# A minibinder against a DUF4399 protein

We start with a 90-residue minibinder whose third and fourth helices rest against the loops and a short stretch of strand on our target, a DUF4399 domain-containing protein from Oxalobacteraceae.

Here is the target: MTPLASRLIQTLFCSAVLLASAASVTSAARAAEPSVSFTAPMDGATVTSPFDVKFAVSGMEIKPLGDMTPNTGHHHLLINAGPIPKGAPIPMDDTHLHYGKGQTEAKITLPPGKYALTMQFGDGAHQSYGPAMSKTINITVK

And here is the starting binder: NEIERRRRELIKEIKELYEEIEKNKGKFSEKLFNLIKRFHELVVKLIRKKGKLSVDMLEDFVEILKEAKEGKVMEKFMRKIIPQVATAIQ

Predicted structure:
Amino acid sequence: MTPLASRLIQTLFCSAVLLASAASVTSAARAAEPSVSFTAPMDGATVTSPFDVKFAVSGMEIKPLGDMTPNTGHHHLLINAGPIPKGAPIPMDDTHLHYGKGQTEAKITLPPGKYALTMQFGDGAHQSYGPAMSKTINITVK
Amino acid sequence: NEIERRRRELIKEIKELYEEIEKNKGKFSEKLFNLIKRFHELVVKLIRKKGKLSVDMLEDFVEILKEAKEGKVMEKFMRKIIPQVATAIQ
């Protein structure tokens, strides 16, 4: 009885290790899905103008304005505006900042107050990749 | 003051880049040149109507014209960007 019970326990440990390894691979594959984020400031931060905003993209490549290569583009910072629908052009105005040279950081000046900052990734002709390629954070400027 | 000086510099550069493109229009297909010309006409109209365009928007227009001058602008891109400039005039 003891030898058989010991083999079952060993088999279960090996299976658990394989499942954990498979889960790790699955998590890495999901992390490879395209996304955008702020690396600065952090959501909920209190900042003083001027402040740095830093952007990151994963799963797509940064290319400058005019490059229409699929799955490439550049960042747009939207001030008190939500994500732009996929395929829609990102508006050309003072609240939709365009980083068409492929910049990944900017220095921003805003009056004191509370702001929603949305990072929107768009293609070489400023067409949005949609809410899946956006991130919104809330900050306070003092 | 410094922002306004930068705006004036960018508007001047837009004009100069287009003049160089027009002077060398034989470098472009007829379709592509007509699209670049239309783009520039809309940009000039937008500058006149809006008065104080953001520096980043003017820098985008300069970059588009620089790429066009270097022969790096595709007809596909121009057909997408022209309606966006037209909408901004509204």

Every structure and outcome here is computed rather than measured.

On binder helix 3, Asp56 hydrogen-bonds to the backbone of target His98, Met57 and Phe61 meet target Met92, and Asp60 and Ile64 lean on target Leu65. From helix 4, Phe77 spreads across the loops carrying target Met68 and Ala125, with Lys80, Ile81 and Gln84 extending the interface.

## 1. Ile64Thr

We alter the binder by Ile64Thr, and its predicted grip tightens greatly. Isoleucine packs against target Leu65, whereas threonine only grazes it. Nearby, binder Asp60 leaves Leu65 and hydrogen-bonds to target His126, and binder Glu63 reaches target Lys101. Perhaps the smaller side chain lets helix 3 settle better. We keep it.

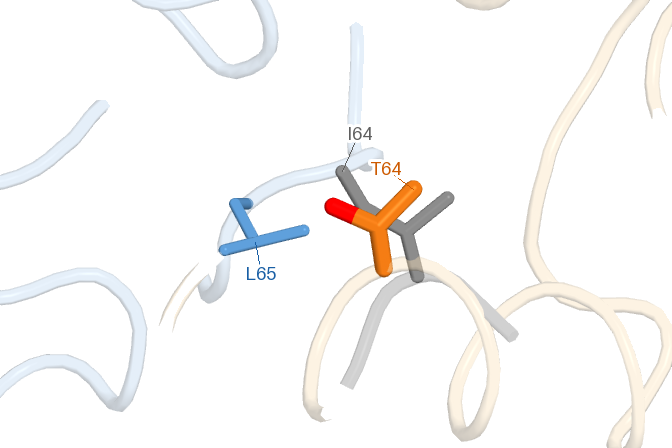
Ile64Thr beside target Leu65, with the old side chain gray, the new one orange and the target blue. In every panel, a dashed line is a polar contact in that particular model; only those that persist from model to model count as bonds in the text.

## 2. Glu67Tyr and Phe77Asn

In the mutant with Glu67Tyr and Phe77Asn, predicted recognition is far poorer than in the best design so far. No reliable pose emerges. Losing phenylalanine's contacts with target Gly66, Met68, Gly124 and Ala125 is a plausible cause, but we cannot separate the substitutions. We drop both.

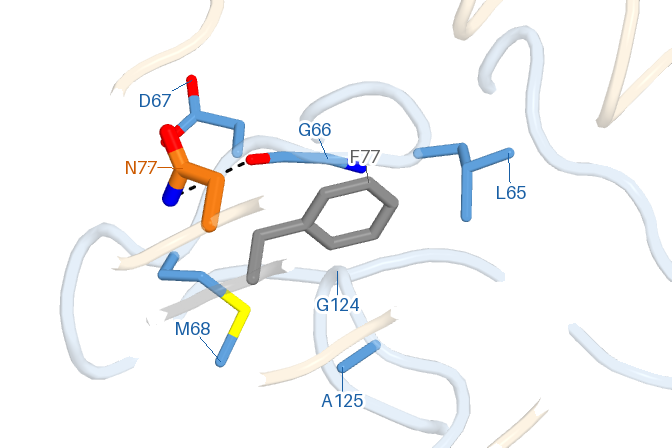
Phe77Asn among target Gly66, Met68, Gly124 and Ala125.

## 3. Glu67Ile

Introducing Glu67Ile sharply raises predicted affinity. This helix 3 glutamate hardly reaches target Pro64 and Leu65, while isoleucine packs against Leu65. A nonpolar side chain probably suits that greasy patch better than a carboxylate does. We carry it forward.

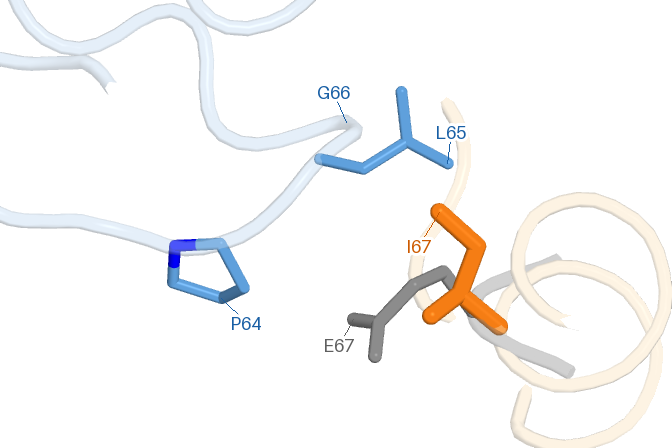
Glu67Ile near target Pro64, Leu65 and Gly66.

## 4. Val85Met

In silico, the Val85Met mutant's affinity falls far below that of the best design so far. Either side chain meets target Met92 from helix 4, but binder Phe61 now loses Met92, and binder Asp60 and Glu63 lose their packing against target His126 and Lys101. The longer methionine may displace helix 3. Valine stays.

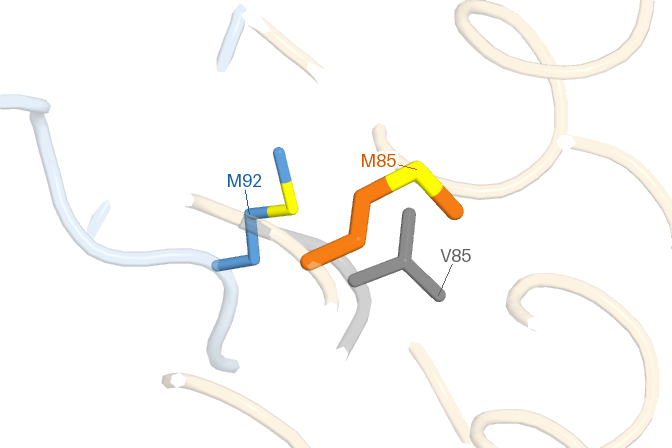
Val85Met beside target Met92.

## 5. Asp56Asn

With Asp56Asn, the binder's modelled grip tightens. Both residues rest against target Leu97 and hydrogen-bond to the His98 backbone, and binder Asp60 loses its packing against target His126, so the contacts don't explain the gain. A neutral amide may simply cost less to bury against the strand. We keep Asn56.

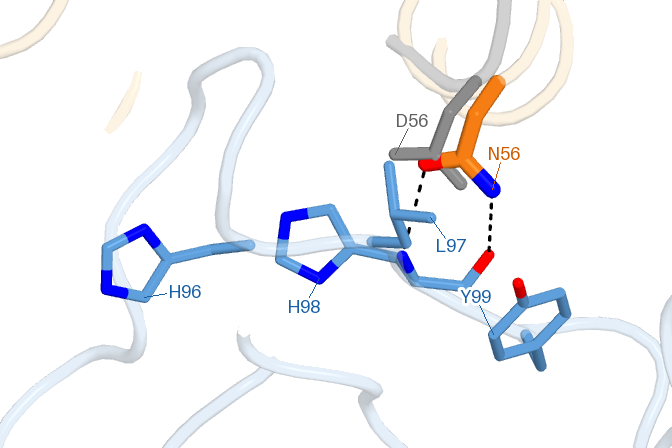
Asp56Asn alongside target Leu97 and His98.

## 6. Thr64Trp

In the Thr64Trp mutant, computed recognition is much poorer. Tryptophan restores packing against target Leu65, and binder Asp60 gains contact with target His98, so more contact need not mean a better design. Both larger residues trail threonine, suggesting limited room here. Thr64 remains.

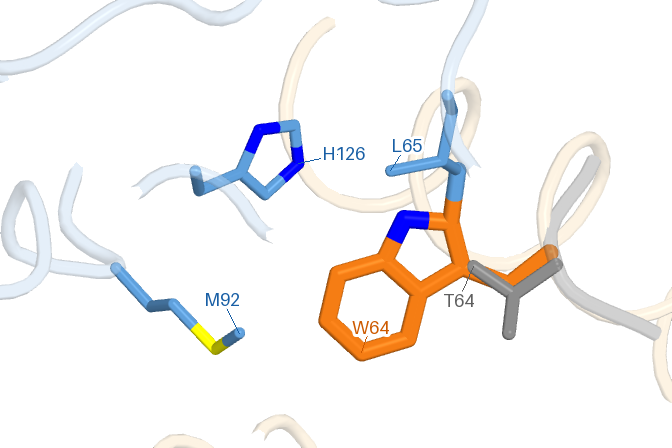
Thr64Trp with target Leu65, Met92 and His126.

## 7. Ile67Phe

Introducing Ile67Phe leaves predicted affinity about the same. The ring lies against target Gly66 instead of Leu65. Binder Asp60 gains contact with target His98, while other contacts lapse, including the hydrogen bond from binder Ser54 to target Asp94. These changes may cancel, and we stay with isoleucine.

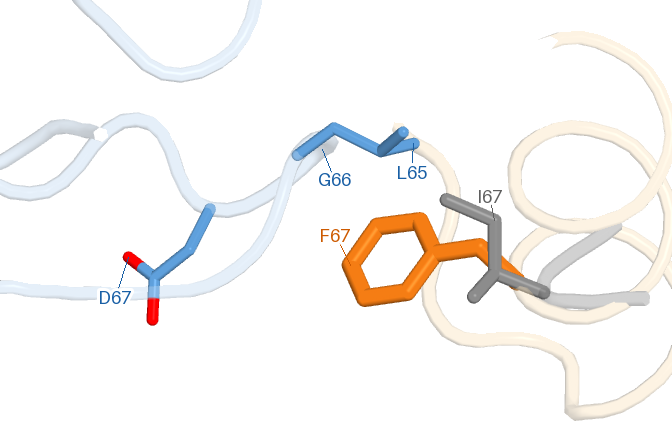
Ile67Phe near target Leu65, Gly66 and Asp67.

## 8. Met57Leu and Glu63Leu

With Met57Leu and Glu63Leu together, computed affinity improves on the best design so far. On helix 3, Leu57 holds target Met92 but gives up Asp93, while Leu63 keeps target Leu65 and Lys101 and adds Gly100. Binder Asp60 meets target His98, and binder Ser54 trades its hydrogen bond to target Asp94 for packing. Better nonpolar fit may be responsible, though neither leucine can take the credit alone. Both go forward.

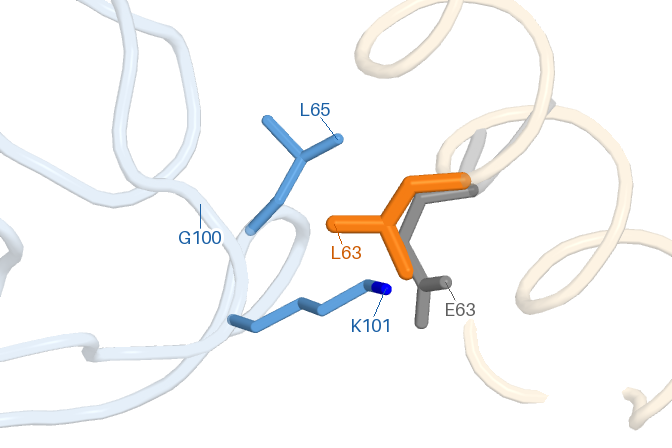
Glu63Leu with target Leu65, Gly100 and Lys101.

## 9. Gln84Trp

We alter the binder by Gln84Trp, and its expected grip loosens. From helix 4, glutamine touches target Pro89 and Met92 and hydrogen-bonds to the Ala125 backbone. Tryptophan adds packing against target His98 and His126, but bonds to the Ile90 backbone instead, and binder Asp60 loses His98. The bulky ring may disturb a useful polar arrangement. We retain glutamine.

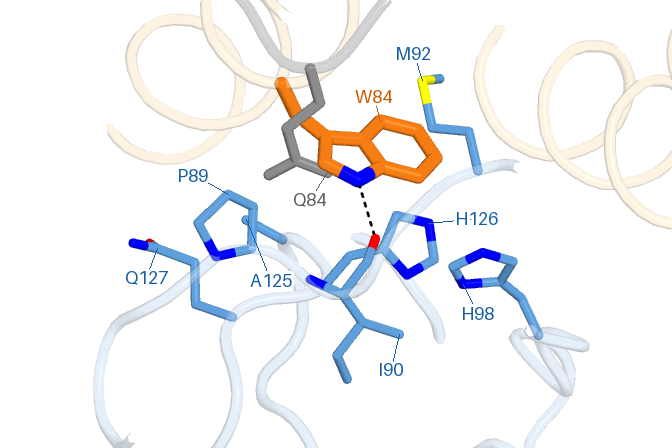
Gln84Trp among target Pro89, Ile90, Met92, His98, Ala125 and His126.

## 10. Asp60Glu and Ile67Arg

In the mutant with Asp60Glu and Ile67Arg, predicted recognition roughly equals that of the best design so far. Glu60 still touches target His98, but its hydrogen bond moves from His126 to the Gly100 backbone. Arg67 lies along target Pro64 and Leu65 and bonds to the Leu65 backbone, so its long hydrocarbon stem may stand in for isoleucine. Neither is kept.

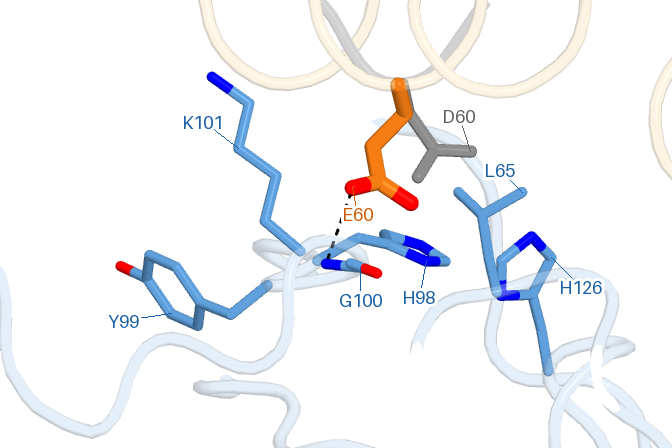
Asp60Glu near target His98, Gly100 and His126.

## 11. Phe77Asn and Gln84Leu

Introducing Phe77Asn and Gln84Leu steeply lowers predicted affinity. Of phenylalanine's broad footprint, asparagine keeps only target Met68. Leu84 adds contact with target His126, but its side chain cannot hydrogen-bond to Ala125, and binder Val85 loses target Met92. Either substitution could be costly, and we discard both.

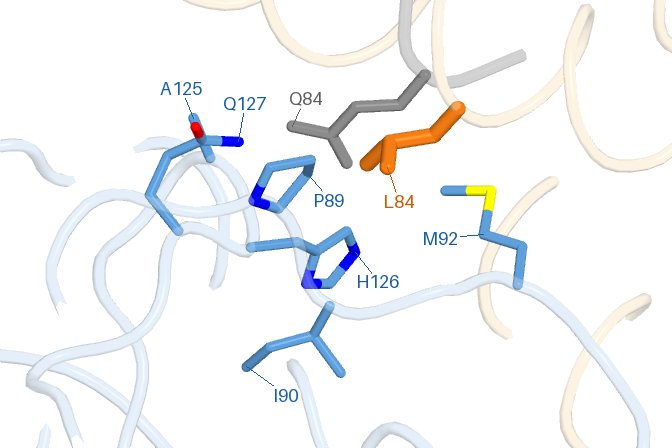
Gln84Leu with target Pro89, Met92, Ala125 and His126.

## 12. Ala88Gly

In silico, the Ala88Gly mutant's affinity declines severely, and its placement is uncertain. Alanine only brushes target Met92, so contacts hardly account for this. Glycine is flexible and may destabilize the end of helix 4. Alanine stays.

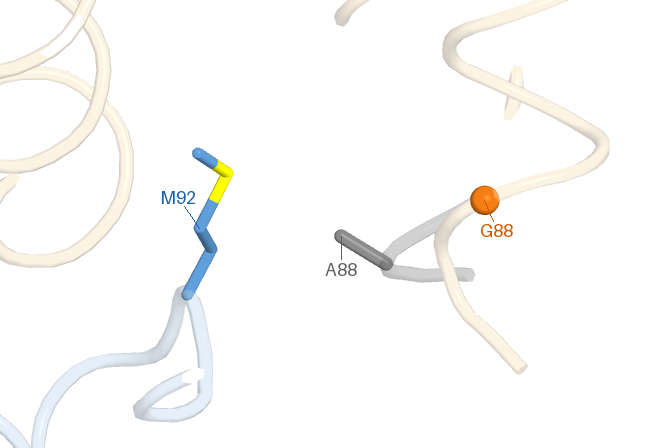
Ala88Gly near target Met92, with the mutant laid onto the earlier design's pose.

## 13. Phe77Ile

With Phe77Ile, the binder's modelled grip loosens greatly. Phenylalanine spans target Leu65, Gly66, Met68, Gly124 and Ala125, while the mutant gives no dependable pose to compare. Being hydrophobic is apparently not enough here. We keep phenylalanine.

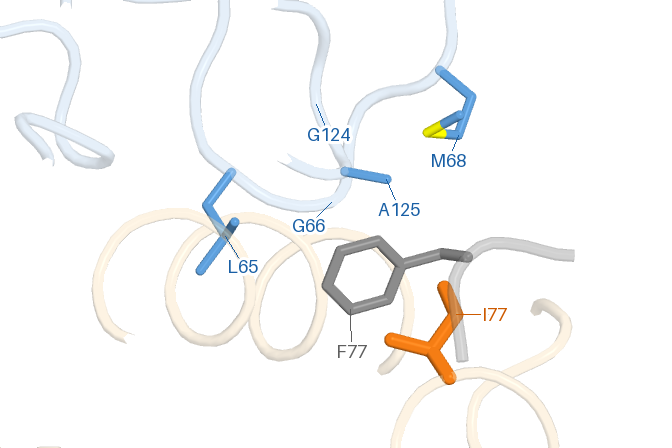
Phe77Ile, overlaid on the earlier design's pose, with target Leu65, Met68 and Ala125.

## 14. Lys76Glu

In the Lys76Glu mutant, computed recognition is about unchanged. Lysine rests against target Met68 from helix 4, and glutamate scarcely reaches it. Since even a charge reversal is tolerated, this contact probably contributes little. Lys76 remains.

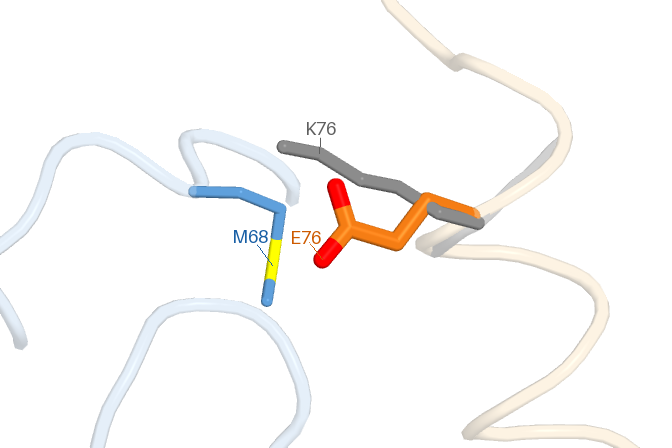
Lys76Glu beside target Met68.

## 15. Ile67Met and Lys76Val

Introducing Ile67Met and Lys76Val roughly preserves predicted affinity. Met67 meets target Pro64 instead of Leu65, Val76 maintains contact with target Met68, and binder Ile81 loses target Ala125. Both substituted positions seem accommodating, but we adopt neither change.

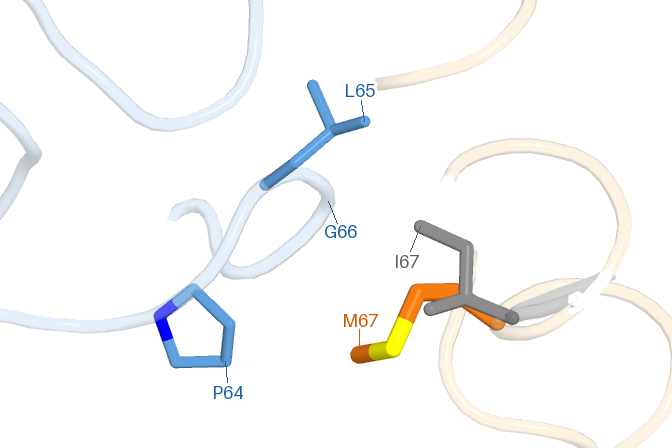
Ile67Met near target Pro64, Leu65 and Gly66.

## 16. Phe77Val

In silico, the Phe77Val mutant's affinity is on par with the best design so far. Valine keeps only target Gly66 and Met68, so the ring and its wider footprint appear dispensable. The contacts don't explain why valine is tolerated when isoleucine is not. We stay with Phe77.

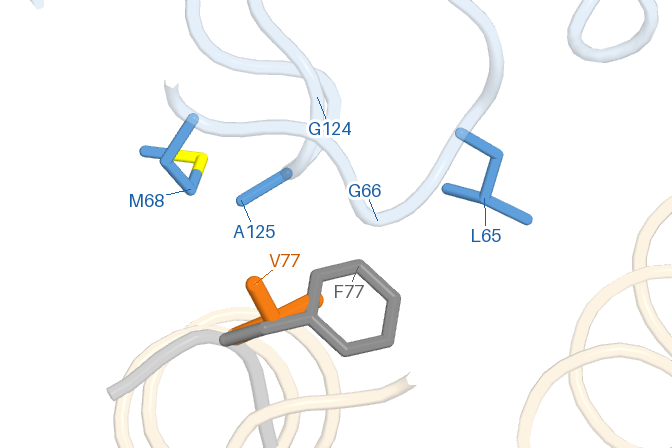
Phe77Val among target Leu65, Gly66, Met68, Gly124 and Ala125.

## What this target wants

The best design overall is mutant 8, which carries Asp56Asn, Met57Leu, Glu63Leu, Ile64Thr and Glu67Ile and is predicted to bind far better than the start.

Here is its sequence: NEIERRRRELIKEIKELYEEIEKNKGKFSEKLFNLIKRFHELVVKLIRKKGKLSVNLLEDFVLTLKIAKEGKVMEKFMRKIIPQVATAIQ

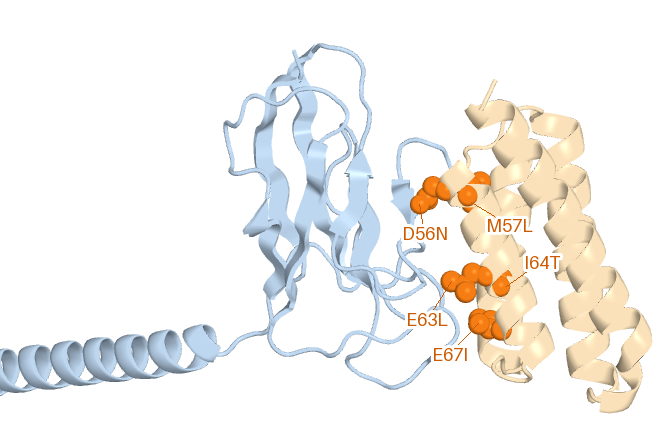
The final complex, with the target pale blue, the binder pale orange and side chains that differ from the start as orange spheres.

The predictions favor nonpolar cover for target Leu65, from binder Leu63, Ile67 and Phe77, and for target Met92, from binder Leu57, Phe61 and Val85. Around that packing, they favor hydrogen bonds: from a neutral Asn56 to the backbone of target His98, and from Gln84 to that of target Ala125. Binder Asp60 and Lys80 add bonds to target His126 and Gln127, though no mutant isolates their value.

On the binder, position 76 looks permissive, and 67 accepts several side chains that can pack against the target loop. Position 77 is less predictable, accepting phenylalanine or valine but not isoleucine, and both mutants with asparagine there fare badly. Finally, the predictions favor a small threonine at 64, and they argue against glutamate at 67, tryptophan at 84, methionine at 85 and glycine at 88.